# An antibody Fv against a Buchnera ferredoxin

The surface this antibody covers on the 2Fe-2S ferredoxin of Buchnera aphidicola subsp. Acyrthosiphon pisum is mostly loop, bordered by short stretches of helix. It mixes aromatic, polar and charged side chains.

Target: MPKVLFLPHKILLPKSIECEAQTGETILTVALRNNIKLEHACEQSCACSTCHCIIKKGFFSLSGWSEKEDDILDKAWGLQSESRLSCQAVIGKSDIEVEIPLYNLNYTVEY

Starting design: VH: QVQLVQSGAEVKKPGASVKVSCKASGYTFTKYALHWVRQAPGQGLEWMGYIFILRGFIKYAQNFQDRVTMTRDTSISTAYMELSRLRSDDTAVYYCARNLTEYIDSPLAYWGQGTTVTVSS VL: DIVMSQSPSSLSASVGDRVTITCKSSQSLFFIEANKNLLAWYQQKPGKSPKLLIYWASTRASGVPDRFSGSGSGTDFTLTISSLQPEDFATYYCQQYFNGYTFGQGTKLEIK

Predicted starting complex, target first:
């Protein structure tokens, strides 16, 4: 079973947590069932950037991205080369490491 | 140490195209964006756009989006900027530059040496 | 686009002088989520690439002498050189990275 390591986040996750996942799940689904309250304001419809995450390891093992996802990500704060929408990124065969960005629409640096 | 080494000077005629290369070393090429910035003689700096290397996502400055193409070859850690339909006012030094951090919302900390492009009849 | 305006366009000063360059933006550069102003200052010497001096309006980049300081918030920003050195002869640019990337027109600093 692929594993998802969620890296520490000042508000959501004071220490990293390793979660077991199934191929075919989104990163967002894994986060939510492990009580990591990653924001998802558009209910996973790929219409907003609140589920933005950064794939520090295993980026190419995830499902491909679309032009629609790219257009939404262009509006995100904290955008990096390895950025994905966690509601669109489908887990494949490899372990991944996921960072939740400090600068997203619902949080500030001074949490 | 981060280095950005650009291709040599070019002399072009109006209507032609120019392709400038920027070879990166000293960091993980795919983790950062690269920007292109130009400077006409005696003038200030003008941002042209950036490319995220890993996924190939590009944001062009509005003034350039119909004439500029940005590409990269990750196998040789090299980014490219191509400007088409050259005019005499495209005569400038063209720079590549990398952000300070992996975040796009950061300043431009590392610069190539510049490539002089001269457009003359 | 966010317009950046610098003043003065040029100035002459002597070694040891305190020099101040101002930069104004057409919109606030204060990013409330990070509690930072997304404003940078660059130095460029003739024939050379720009060098990052200051980011977040007031943070010195690595290796930049402490005679360089930045201040300001919102739309009004200042670069100060507290004791001008001969090697500080250059053109200085401010730059916003709040929305897109826009440079001021530059301030040429000449040593008397």
């Amino acid at each position: 079973m692929p594993k998802v390591l969620f890296l520490p986040h000042k508000i959501l996750l004071p220490k990293s947590i390793e979660c077991e996942a199934q191929t075919g799940e989104t990163i967002l689904t894994v986060a939510l069932r492990n009580n990591i309250k990653l924001e998802h304001a558009c209910e996973q419809s790929c219409a907003c950037s609140t589920c933005h995450c950064i794939i520090k390891k295993g980026f190419f093992s995830l499902s491909g991205w679309s032009e629609k996802e790219d257009d939404i990500l262009d509006k995100a704060w904290g955008l990096q080369s390895e950025s994905r929408l966690s509601c669109q990124a489908v887990i494949g065969k490899s372990d991944i490491e996921v960072e939740i960005p400090l600068y997203n629409l619902n949080y500030t640096v001074e949490y | 140490q981060v280095q950005l080494v650009q291709s040599g000077a070019e002399v072009k005629k109006p209507g032609a195209s120019v392709k400038v290369s920027c070879k990166a070393s000293g960091y993980t090429f795919t983790k950062y964006a690269l920007h292109w910035v130009r400077q006409a003689p005696g003038q200030g700096l003008e941002w042209m756009g950036y490319i995220f290397i890993l996924r190939g996502f590009i944001k062009y400055a509005q003034n350039f989006q119909d004439r500029v193409t940005m590409t990269r070859d990750t196998s040789i850690s090299t980014a490219y900027m191509e400007l088409s339909r050259l005019r005499s006012d495209d005569t400038a030094v063209y720079y590549c530059a990398r952000n300070l951090t992996e975040y796009i919302d950061s300043p431009l900390a590392y610069w190539g040496q510049g490539t002089t492009v001269t457009v003359s009849s | 686009d966010i317009v950046m305006s610098q003043s003065p366009s040029s100035l002459s000063a002597s070694v040891g002088d305190r020099v101040t360059i101002t930069c104004k933006s057409s919109q606030s550069l204060f990013f409330i989520e990070a509690n930072k102003n997304l404003l940078a200052w660059y130095q460029q010497k003739p024939g050379k690439s720009p060098k990052l001096l200051i980011y977040w309006a007031s943070t010195r980049a690595s290796g930049v002498p402490d005679r360089f300081s930045g201040s300001g918030s919102g739309t009004d920003f200042t670069l100060t050189i507290s004791s001008l050195q001969p090697e500080d002869f250059a053109t200085y640019y401010c730059q916003q990275y709040f929305n897109g990337y826009t440079f001021g027109q530059g301030t040429k600093l000449e040593i008397k």

Every structure and binding change here comes from computation, and none from measurement. Binder residues carry H: for the heavy chain or L: for the light chain, while target residues have no prefix. Numbering is sequential along each chain and follows no antibody scheme.

## CDR-L1 and the heavy-chain loops

Problem: What does swapping A to D at position L:34 do?

Solution: It is predicted to weaken binding greatly. L:A34 rests against the target's Y103, where a carboxylate may be costly to shield from water. This is only an inference, since the mutant cannot be placed reliably on the target.

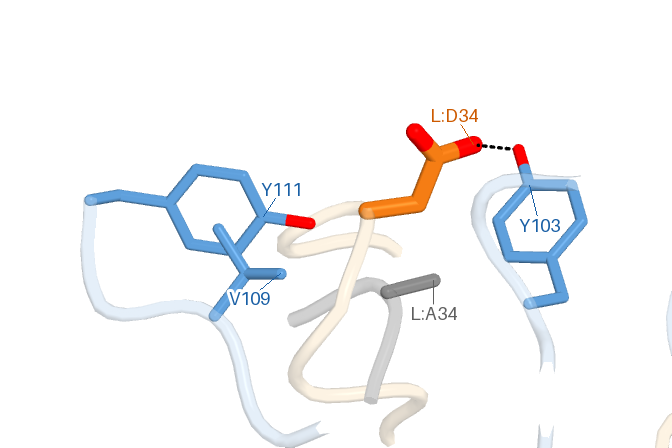
A to D at position L:34 near Y103, V109 and Y111, with the old side chain gray, the new one orange and target residues blue. Dashes in these pictures mark polar contacts in a single prediction; the text counts only contacts that most of the models share.

Problem: What about Y to S at position H:103, E to P at L:33 and A to I at L:34?

Solution: The predicted effect is neutral. Proline lies against Y103 and Y107, and isoleucine reaches W77. Serine, however, gives up the tyrosine's hydrogen bonds to Q80 and E99, and H:E102 loses its salt bridge to K56. Gains and losses may cancel.

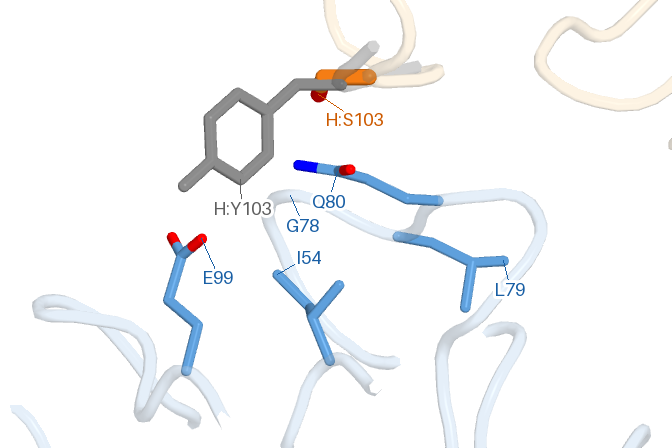
Y to S at position H:103, with G78, Q80 and E99.

Problem: How does Y to S at position H:103 fare with I to V at H:104 and A to I at L:34?

Solution: This mutant ranks level with the start. Valine keeps the hydrogen bond to L79, which runs between backbones and needs no particular side chain. Serine touches G78, and L:I34 again adds contact with W77.

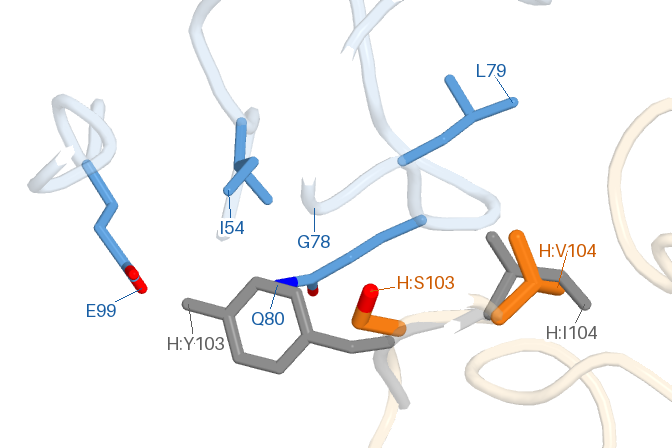
Y to S at position H:103 and I to V at H:104, beside G78, L79 and Q80.

Problem: Does E to P at position L:33 matter alone?

Solution: The swap is predicted to be harmless, without being helpful. Glutamate only grazes Y103 and Y107, whereas proline sits against both and against L105. The added contact brings no clear benefit, so the start remains the best design so far.

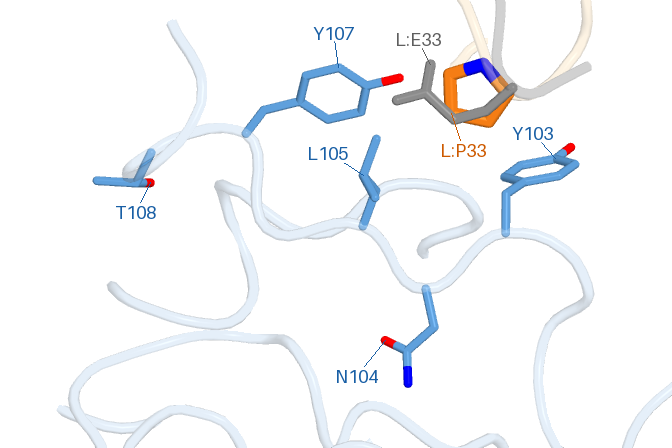
E to P at position L:33, with Y103, L105 and Y107.

## CDR-H1, CDR-H2 and their light-chain partners

Problem: What follows from K to S at position H:31, F to T at H:52 and F to L at L:31?

Solution: The mutant is a poorer predicted binder. Serine replaces the salt bridge to E82 with a hydrogen bond. H:F52 spans L79, Q80 and S81, but threonine reaches only S81. L:L31 still meets W77 and Y103. The heavy-chain losses are a plausible cause, though no swap is isolated.

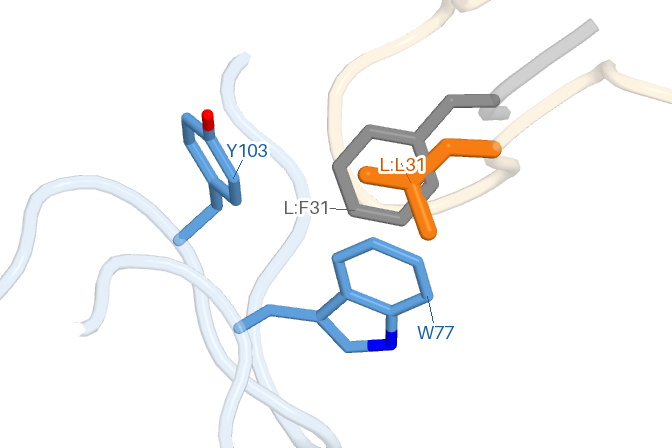
F to L at position L:31, beside W77 and Y103.

Problem: What happens with F to R at position H:57, A to I at L:34 and N to K at L:99?

Solution: Together they are predicted to strengthen binding, and all three carry forward. H:F57 holds an uncharged ring against D70 and D74, whereas arginine forms salt bridges with both and a hydrogen bond to the D70 backbone. L:I34 keeps the contact with Y103, and L:99 has no steady partner before or after. Charge pairing is the likeliest explanation, but the gain belongs to the set.

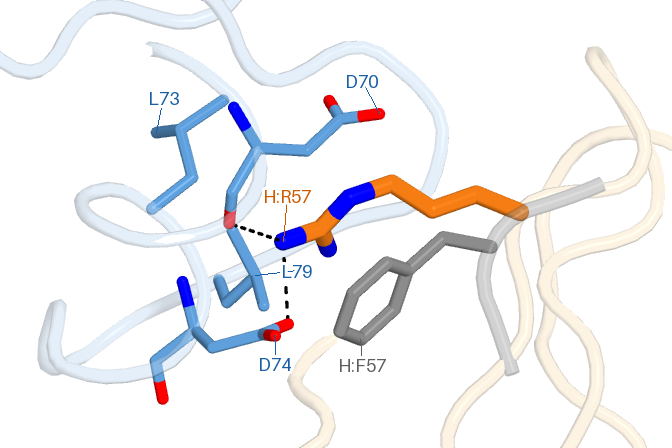
F to R at position H:57, with D70, L73, D74 and L79.

Problem: How do K to H at position H:31, I to F at H:104 and E to H at L:33 compare?

Solution: The mutant ranks far below the best design so far. Before the swaps, H:K31 pairs with E82, H:I104 fits against L79 while bonding to its backbone, and L:E33 hardly reaches the target. Afterwards there is no dependable arrangement to inspect. A bulky ring might crowd L79, or the lost positive charge might matter.

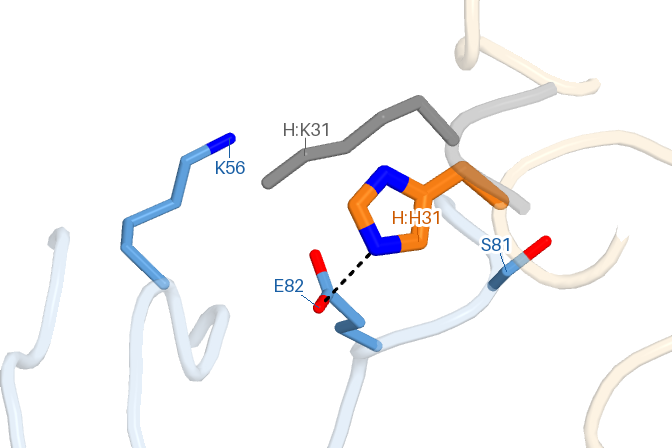
K to H at position H:31, near K56, S81 and E82.

## CDR-H3 and the light-chain loops around W77

Problem: What is the effect of F to L at position L:98?

Solution: Predicted binding is essentially unchanged, and the swap is not kept. Leucine touches W77 as phenylalanine does, suggesting that this contact needs no aromatic ring.

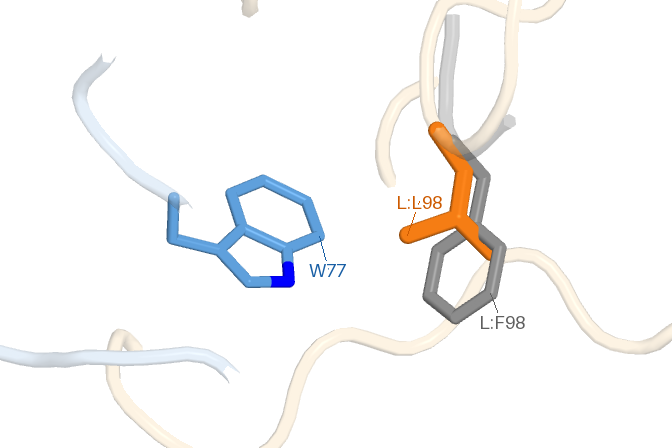
F to L at position L:98, next to W77.

Problem: Where does a mutant with I to L at position H:104, F to H at L:31 and E to P at L:33 rank?

Solution: It ranks about even with the best design so far, which stays. Leucine preserves both the packing and the backbone bond at L79, histidine still meets W77 and Y103, and proline gains Y103. The replacements at H:104 and L:31 appear to do the same jobs as the originals.

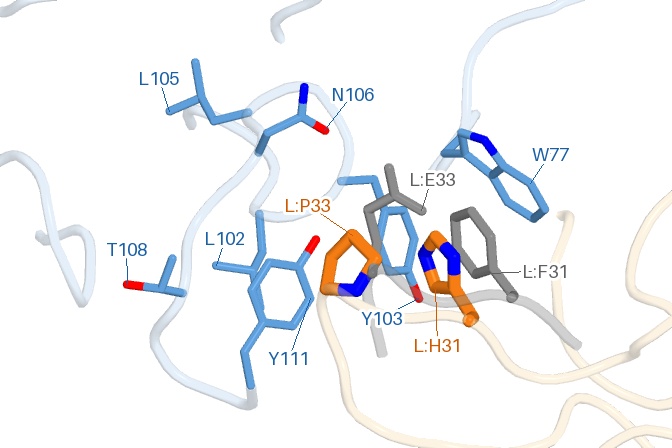
E to P at position L:33 and F to H at L:31, with W77, Y103 and L105.

Problem: What does E to L at position H:102 change?

Solution: The predicted effect is negligible. Leucine gives up the salt bridge to K56 but also removes a negative charge close to E82, which may be an even trade. It stays against Q80 and reaches E110.

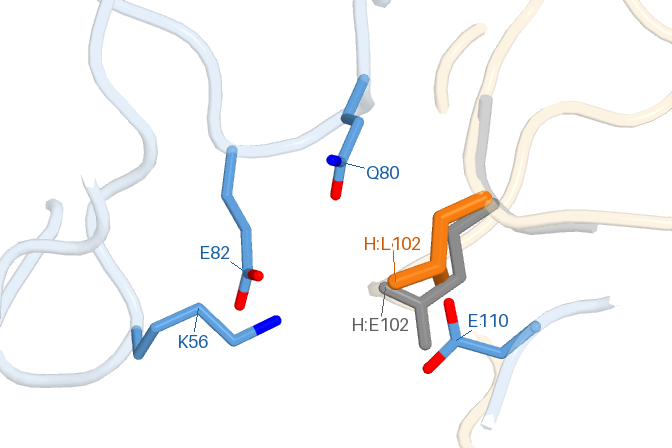
E to L at position H:102, among K56, Q80, E82 and E110.

Problem: And E to L at position H:102 combined with Y to S at H:103 and E to P at L:33?

Solution: This mutant ranks slightly higher and becomes the best design so far. Leucine keeps Q80 without the mixed charge interactions, serine retains G78 but lets go of Q80, and proline settles against Y103. Each swap also appears in an earlier neutral mutant, and the contacts do not single out a cause for the small gain.

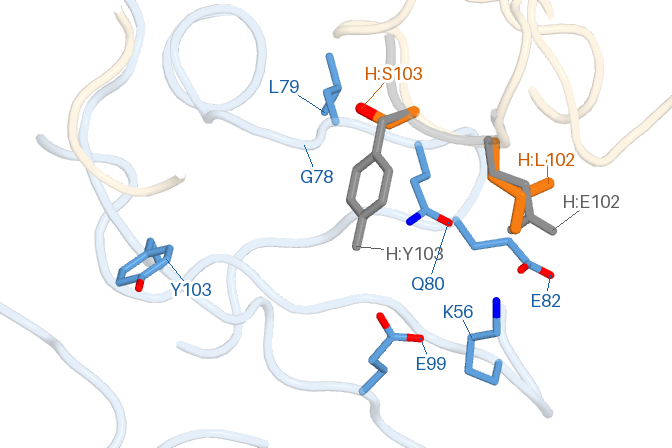
E to L at position H:102 and Y to S at H:103, with K56, G78, Q80 and E82.

Problem: How does D to H at position H:105 fare?

Solution: It is predicted to be slightly helpful, and it is kept. Both residues touch W77 and form a hydrogen bond to the G78 backbone. A largely neutral ring may suit the tryptophan better than a carboxylate does. Elsewhere, L:F98 picks up Y111.

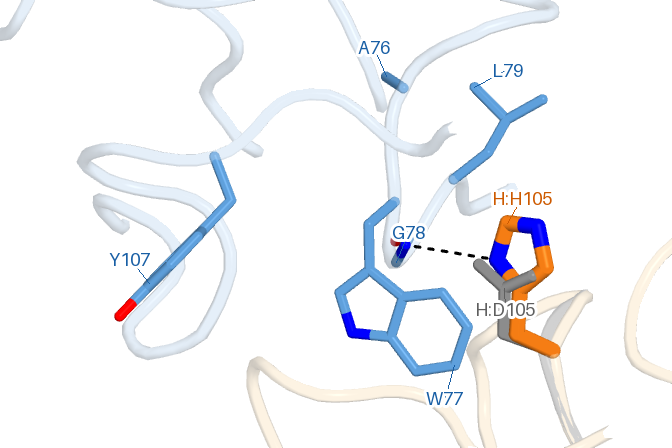
D to H at position H:105, beside A76, W77 and G78.

Problem: What comes of F to V at position L:31, L to A at L:38 and F to L at L:98?

Solution: Predicted binding stays about the same, and none is carried forward. Valine keeps W77, alanine nearly loses it, and L:98 shifts from Y111 to W77. L:W56 also meets W77, perhaps compensating for the smaller side chains.

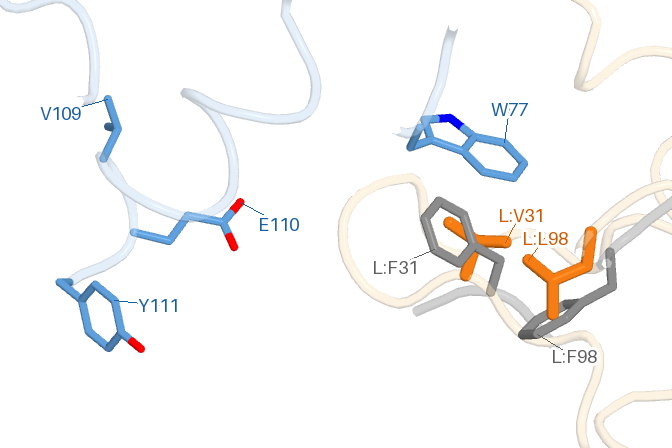
F to V at position L:31 and F to L at L:98, with W77 and Y111.

Problem: Does S to T at position H:103 make a difference?

Solution: The rank hardly moves, so serine stays. Threonine keeps G78 and adds a hydrogen bond to the L79 backbone. Losses elsewhere, including the salt bridge from H:R57 to D70, may offset it.

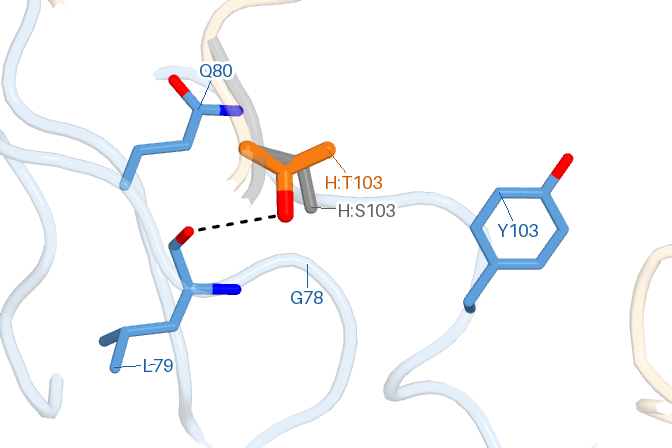
S to T at position H:103, near G78, L79 and Q80.

Problem: What about H to N at position H:105, F to L at L:98 and K to F at L:99?

Solution: The combination is predicted to be harmful. Asparagine keeps the contacts with W77 and G78. L:L98 leaves Y111 and only brushes Y107, while L:F99 lies against both. Farther away, H:R57 loses its salt bridge to D74. That loss or the missing histidine ring could matter, but the swaps cannot be separated.

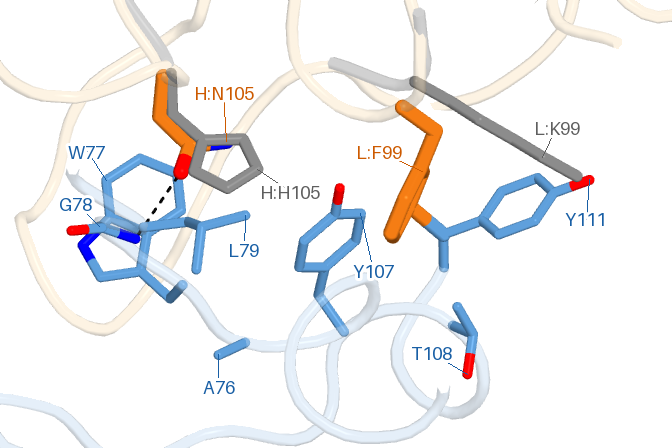
H to N at position H:105 and K to F at L:99, with W77, G78, Y107 and Y111.

## The whole interface

The best design overall: VH: QVQLVQSGAEVKKPGASVKVSCKASGYTFTKYALHWVRQAPGQGLEWMGYIFILRGRIKYAQNFQDRVTMTRDTSISTAYMELSRLRSDDTAVYYCARNLTLSIHSPLAYWGQGTTVTVSS VL: DIVMSQSPSSLSASVGDRVTITCKSSQSLFFIPINKNLLAWYQQKPGKSPKLLIYWASTRASGVPDRFSGSGSGTDFTLTISSLQPEDFATYYCQQYFKGYTFGQGTKLEIK

It carries H:R57, H:L102, H:S103, H:H105, L:P33, L:I34 and L:K99. It is a far better predicted binder than the start, although confidence in its modelled interface is moderate.

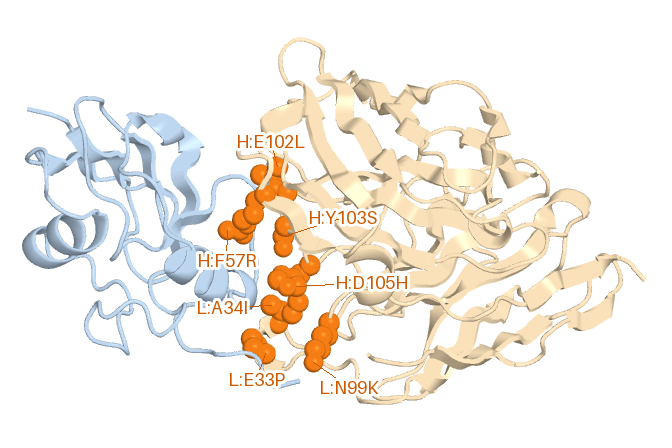
The final complex, with the target pale blue, the binder pale orange and side chains that differ from the start as orange spheres.

The predictions favor positive side chains facing D70 and D74, as H:R55 and H:R57 provide, and hydrophobic ones at H:52 and H:54 to cover L79 through E82, F59 and F60. In CDR-H3 they favor an aliphatic residue at H:104 with its backbone bond to L79 intact and, slightly, histidine at H:105 beside W77. Leucine at H:102 and a small polar residue at H:103 also fit.

The light chain covers W77 and the target's nearby tyrosines, and it tolerates several mostly nonpolar side chains there. The clearest thing to avoid is aspartate at L:34. Replacing H:K31, shrinking H:F52 or putting phenylalanine at H:104 also looks risky, as does changing H:105, L:98 and L:99 together, though those warnings rest on combined swaps.